Side-chain replacements in a nanobody against a PadR domain protein

The surface this nanobody covers combines glutamate-rich helices, neighbouring loops, and strands bearing valine, histidine and arginine. It belongs to the transcription regulator PadR N-terminal domain-containing protein of a Thermoprotei archaeon.

Target sequence: MSEAPHKAPPSPPPPPPIPPPYPPLARLLPVVILRILKERPLHGYQIAEELNRLLRHEVARPLVYTTLRRMEEQGLVVSRWEISEKGPARRVYHITEEGIEFFNNIIKELKLLRELLDVLIDEEASKNV

Starting nanobody sequence: EVQLLESGGGLVQPGGSLRLSCAASGRSVKLTWMAWFRQAPGKERELVSEISIVGTANYADSVKGRFTISRDNSKNTLYLQMNSLKPEDTAVYYCNAIYARRGEATDYWGQGTLVTVSS

Structures and outcomes alike are computed rather than measured, so read every effect on binding as a prediction. Numbering runs sequentially along each chain, without an antibody scheme. Each trial makes replacements in the parent sequence, meaning the best nanobody so far.

1. What does T56N+R101V, in the binding loops CDR2 and CDR3, do to the design? Result: It is about level by the score, and the parent sequence stays. N56 hydrogen-bonds to target E39 just as threonine does. V101 still rests against target E97 but cannot form arginine's salt bridge, while binder A105 gains contacts with target R80 and H94. The lost bridge may be dispensable, or offset by those gains.

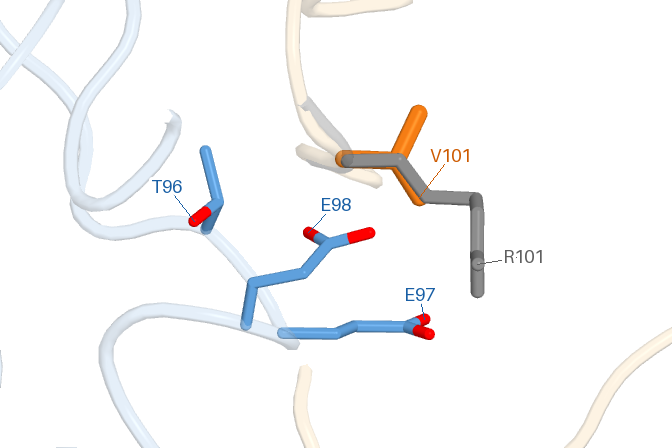
R101V beside target T96, E97 and E98, with the old side chain gray, the new one orange and target residues blue. These views use one predicted model apiece and draw its polar contacts as dashes; the text goes by what most predictions agree on, which may be fewer bonds.

2. How does N58R+R102P, also in CDR2 and CDR3, compare? Result: Superior by the score, it becomes the parent sequence. Proline gives up R102's hydrogen bonds with target E73, Q74 and E98, and lies against target G75, T96 and E98. Position 58, previously without a steady partner, now places a positive charge near target R40, which offers no obvious benefit. Binder A105 gains a backbone hydrogen bond to target R80 and contact with target H94. Neither replacement can be credited separately.

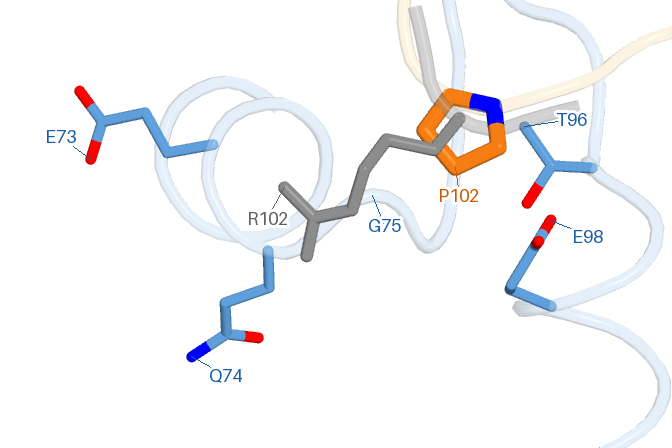
R102P with target E73, Q74, G75, T96 and E98.

3. What follows from D107L in CDR3? Result: The variant is inferior by the score and is set aside. Aspartate forms a salt bridge with target R80, whereas leucine merely leans on it, and binder A105 also stops packing against that arginine. Nonpolar contact seems a poor substitute for charge pairing here.

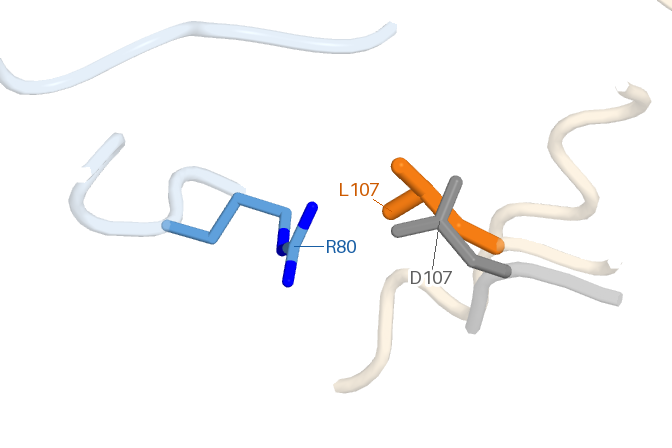
D107L beside target R80.

4. How does V54K in CDR2 fare? Result: It is inferior by the score and is not kept. Lysine preserves valine's contact with target K38 and adds a salt bridge to target E39, but brings its charge close to target R35. Repulsion, or the cost of drawing a charge out of water, may outweigh the new bridge.

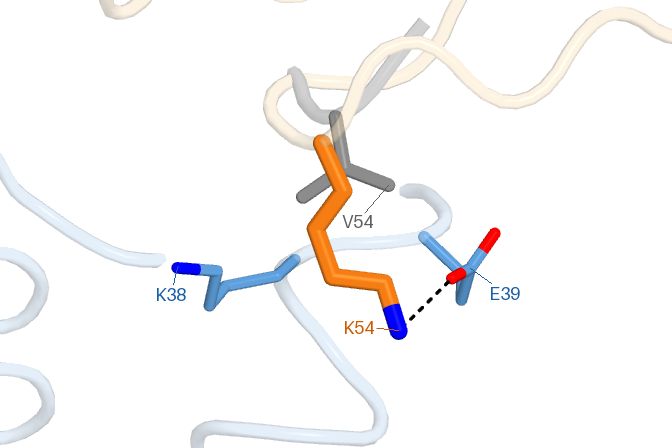
V54K with target K38 and E39.

5. What is the effect of R27Y+A105D, in CDR1 and CDR3? Result: The pair is inferior by the score, so the parent sequence stands. Tyrosine loses R27's salt bridge with target E97 and finds no lasting partner. D105 only grazes target R80 despite their opposite charges, giving up alanine's backbone hydrogen bond to it and its packing on target R80 and H94. Binder A100 also loses its backbone hydrogen bond with target E97. New contacts from binder L31, Y99 and A100 apparently fail to compensate.

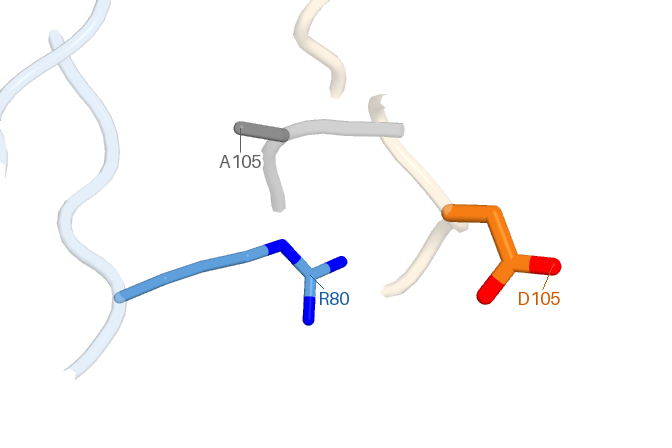
A105D near target R80, with the old binder laid onto the new pose.

6. What does A105Q do on its own? Result: It is far inferior by the score and is dropped. Alanine sits against R80 and H94 on the target's strands, but the variant cannot be placed reliably, so its contacts are unknown. A polar side chain may suit this spot poorly, as the aspartate variant also suggests.

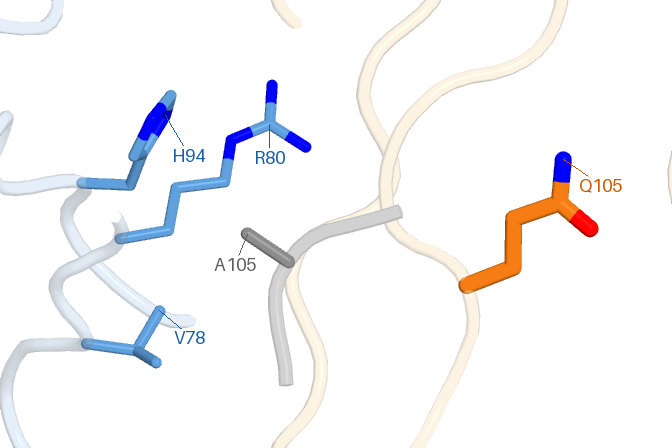
A105Q laid onto the earlier design's pose, with target V78, R80 and H94.

7. Where does A100R+G103K+E104I, all in CDR3, rank? Result: Far inferior by the score, it is discarded. In the parent sequence, A100 touches target T96 and pairs backbones with target E97, while G103 and E104 only brush target V78. No dependable arrangement emerges for the variant. Long side chains in place of alanine and glycine could crowd or reshape the loop, but the cause is not isolated.

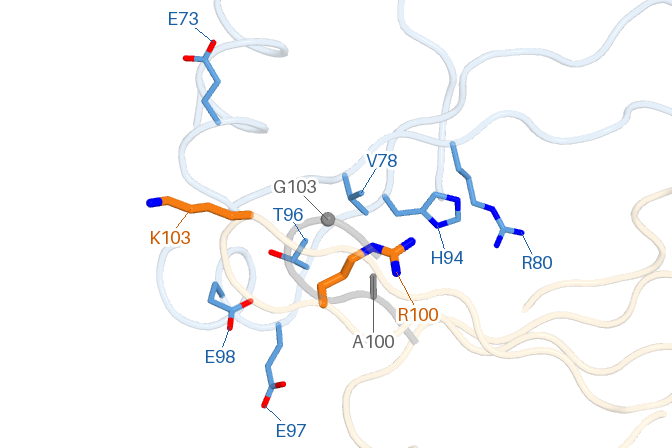
A100R+G103K with target E73, V78, R80, H94, T96, E97 and E98.

8. What comes of R101H+E104R in the same loop? Result: The design is inferior by the score and is not carried forward. Position 101 skims target V78, T96 and E97 before and after, losing only a faint touch on target E98. Position 104 stays at the fringe of target V78. These contacts do not explain the decline.

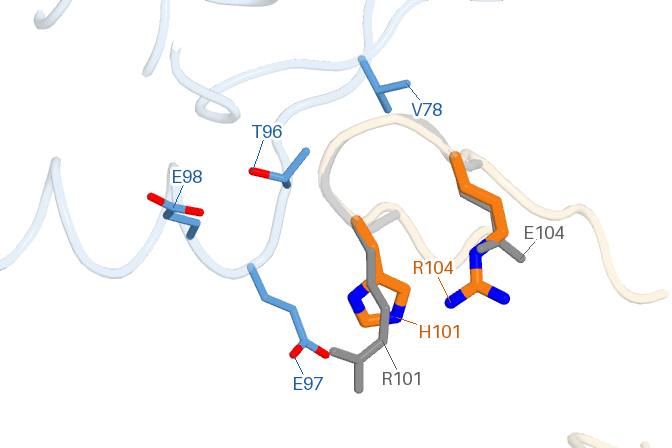
R101H+E104R with target V78, T96, E97 and E98.

9. How does CDR2 respond to S52L+V54G? Result: By the score the variant is far inferior, and the parent sequence is retained. Binder S52 and V54 lie against target E39 and K38 respectively, whereas the variant has no trustworthy placement. Leucine might crowd the helix, or glycine might remove useful packing and loosen the loop.

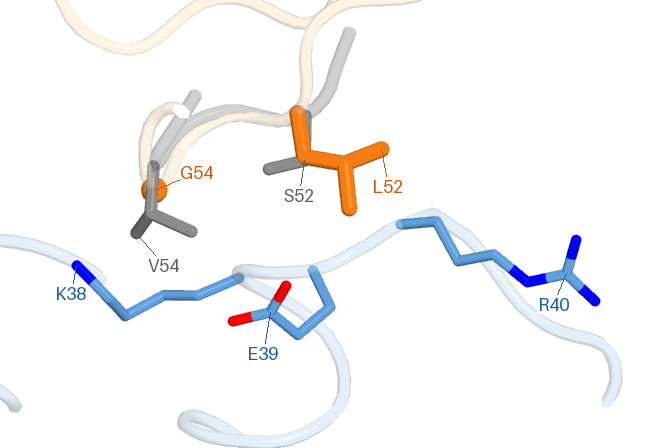
S52L+V54G with target K38, E39 and R40.

10. What happens with R27K+E104G+D107R, spanning CDR1 and CDR3? Result: This combination is far inferior by the score and is rejected. Lysine keeps the charge of R27 but not its salt bridge with target E97. Position 104 remains marginal to target V78. R107 puts a like charge beside target R80, its former salt-bridge partner, although it reaches target E82. That reversal is a plausible cost, given trial 3, but the other replacements may contribute.

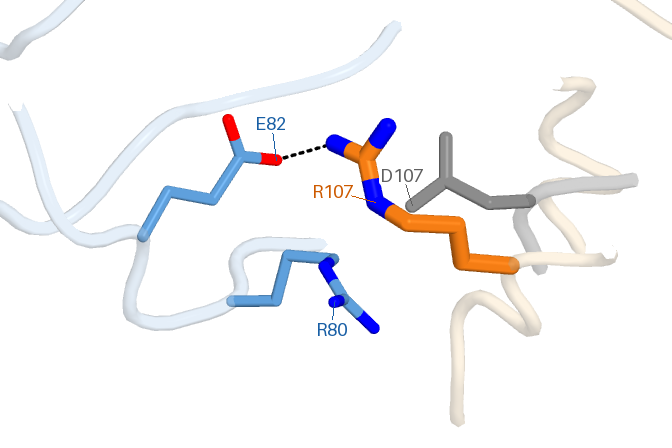
D107R with target R80 and E82.

11. How does R27K+G103I+D107A, in the same loops, perform? Result: It is far inferior by the score, leaving the parent sequence unchanged. The modelled complex is too uncertain to read contacts from. Alanine cannot reproduce the salt bridge to target R80, lysine may again miss target E97, and isoleucine adds bulk where glycine lies near target V78. Any of these could matter.

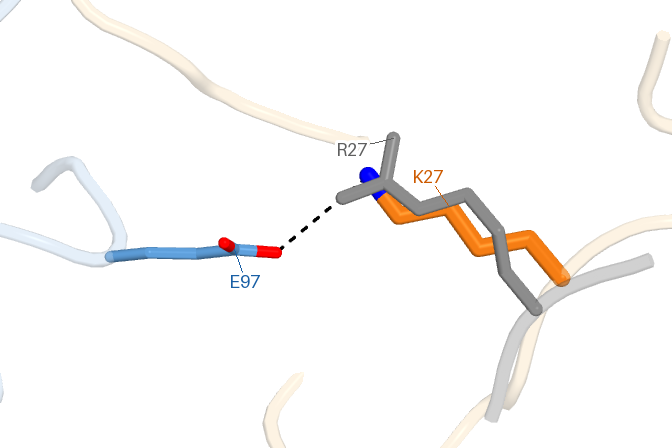
R27K beside target E97.

12. What does A105I in CDR3 bring? Result: It is superior by the score and becomes the parent sequence. Isoleucine keeps alanine's packing against target R80 and H94 and extends it to target V78 and S79, although the backbone hydrogen bond to R80 goes. Broader nonpolar contact probably explains the gain. It also suggests that glutamine's difficulty in trial 6 lies in polarity or shape more than in size.

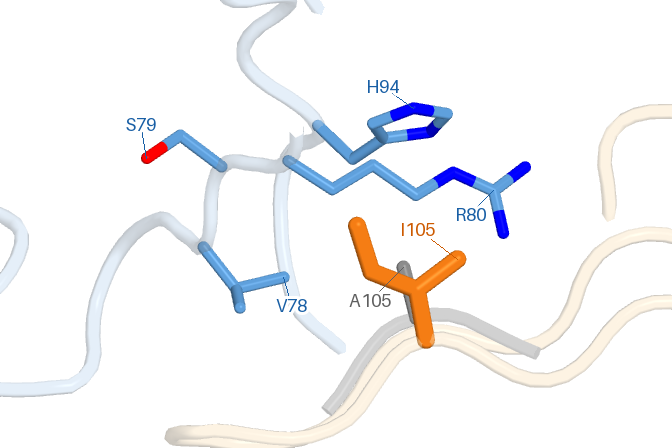
A105I with target V78, S79, R80 and H94.

13. What is the outcome of R101Y+E104D+D107G in CDR3? Result: Far inferior by the score, the variant is not adopted. In the current parent sequence, R101 forms salt bridges with target E97 and E98, D107 forms one with target R80, and E104 hardly meets target V78. The variant's position on the target is unresolved, but neither tyrosine nor glycine can supply those charge pairs, which may account for the drop.

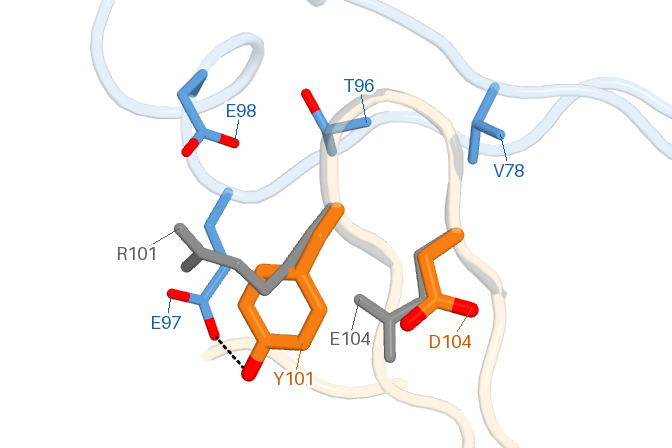
R101Y+E104D with target V78, T96, E97 and E98.

14. How does V29I+Y99R+P102R, in CDR1 and CDR3, measure up? Result: The design is superior by the score and is the new parent sequence. Where tyrosine scarcely reaches target E97, R99 lies along it and forms a salt bridge. R102 recovers its hydrogen bonds to the backbone of target E73 and Q74, and from its own backbone to target E98. Position 29 has no steady contact either way. Binder L31 leaves target I100, and binder R101 loses its bridge to target E97. Added positive charge plausibly suits this acidic patch, but no replacement is isolated. Position 102 has now changed in both directions within superior designs, so its preference remains open.

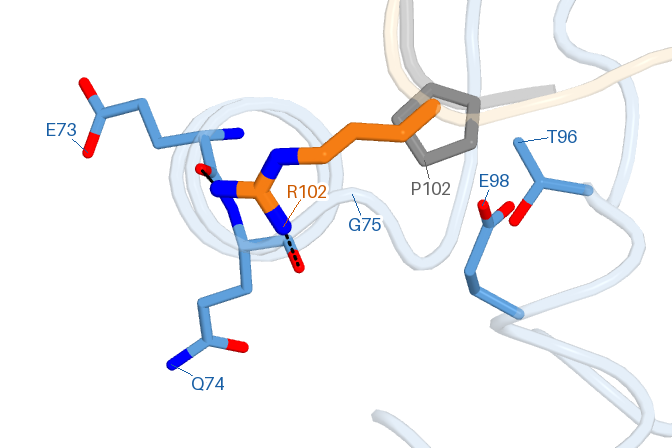
P102R with target E73, Q74, G75, T96 and E98.

15. What does R27Q+D107E, in CDR1 and CDR3, yield? Result: It is inferior by the score, and the parent sequence holds. Glutamine loses the salt bridge to target E97, while glutamate preserves the one to target R80, and binder A100 gains contact with target T96. Losing R27 is the more visible cost, though the longer acid at 107 may also fit less well.

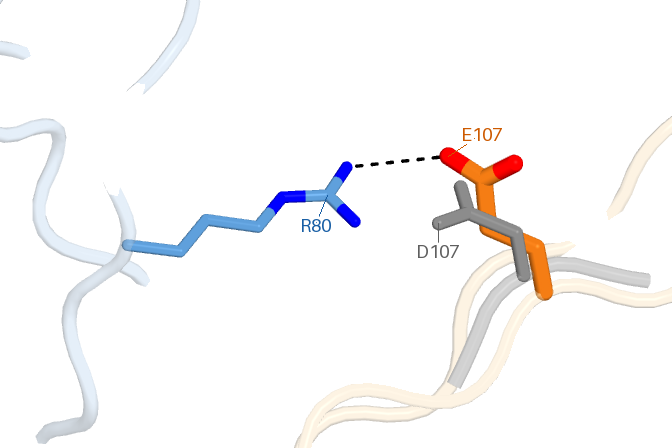
D107E beside target R80.

The best design overall comes from trial 14 and carries V29I+N58R+Y99R+A105I relative to the start. It is far superior to the starting design by the score, and its interface is predicted with moderate confidence.

Final sequence: EVQLLESGGGLVQPGGSLRLSCAASGRSIKLTWMAWFRQAPGKERELVSEISIVGTARYADSVKGRFTISRDNSKNTLYLQMNSLKPEDTAVYYCNAIRARRGEITDYWGQGTLVTVSS

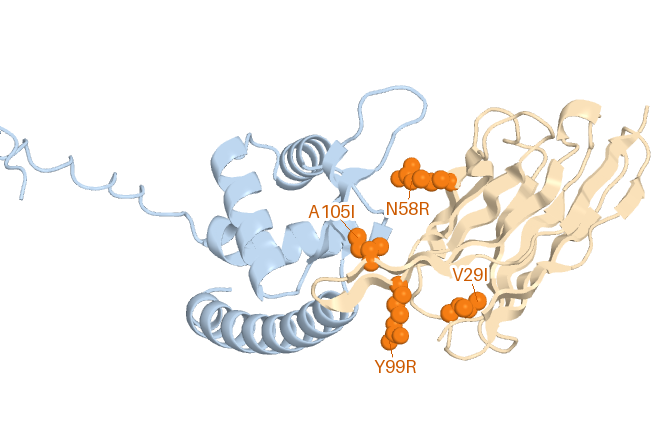
The whole final complex, with the target pale blue, the binder pale orange and side chains that differ from the start as orange spheres.

The predictions favor a binder whose CDR3 meets the target's strands with a branched nonpolar side chain at 105 and an acid at 107. Isoleucine covers target V78, S79, R80 and H94, aspartate pairs with target R80, and single replacements support both choices. Near target E97 they appear to favor arginines at binder 27 and 99, with a small residue at 100 pairing backbones, though this evidence comes from combined replacements. Binder 102 accommodates arginine or proline. In CDR2, compact uncharged residues at 52, 54 and 56 meet target K38 and E39, while the untested binder W33, I53 and I98 rest on target P41, I100 and H94 respectively.

The predictions disfavor polar side chains at binder 105, removing the negative charge at 107, and lysine at 54. Less certainly, they argue against replacing R27 or adding bulk at 52, 100 or 103. A new salt bridge does not by itself ensure stronger predicted binding, particularly when a like charge lies nearby.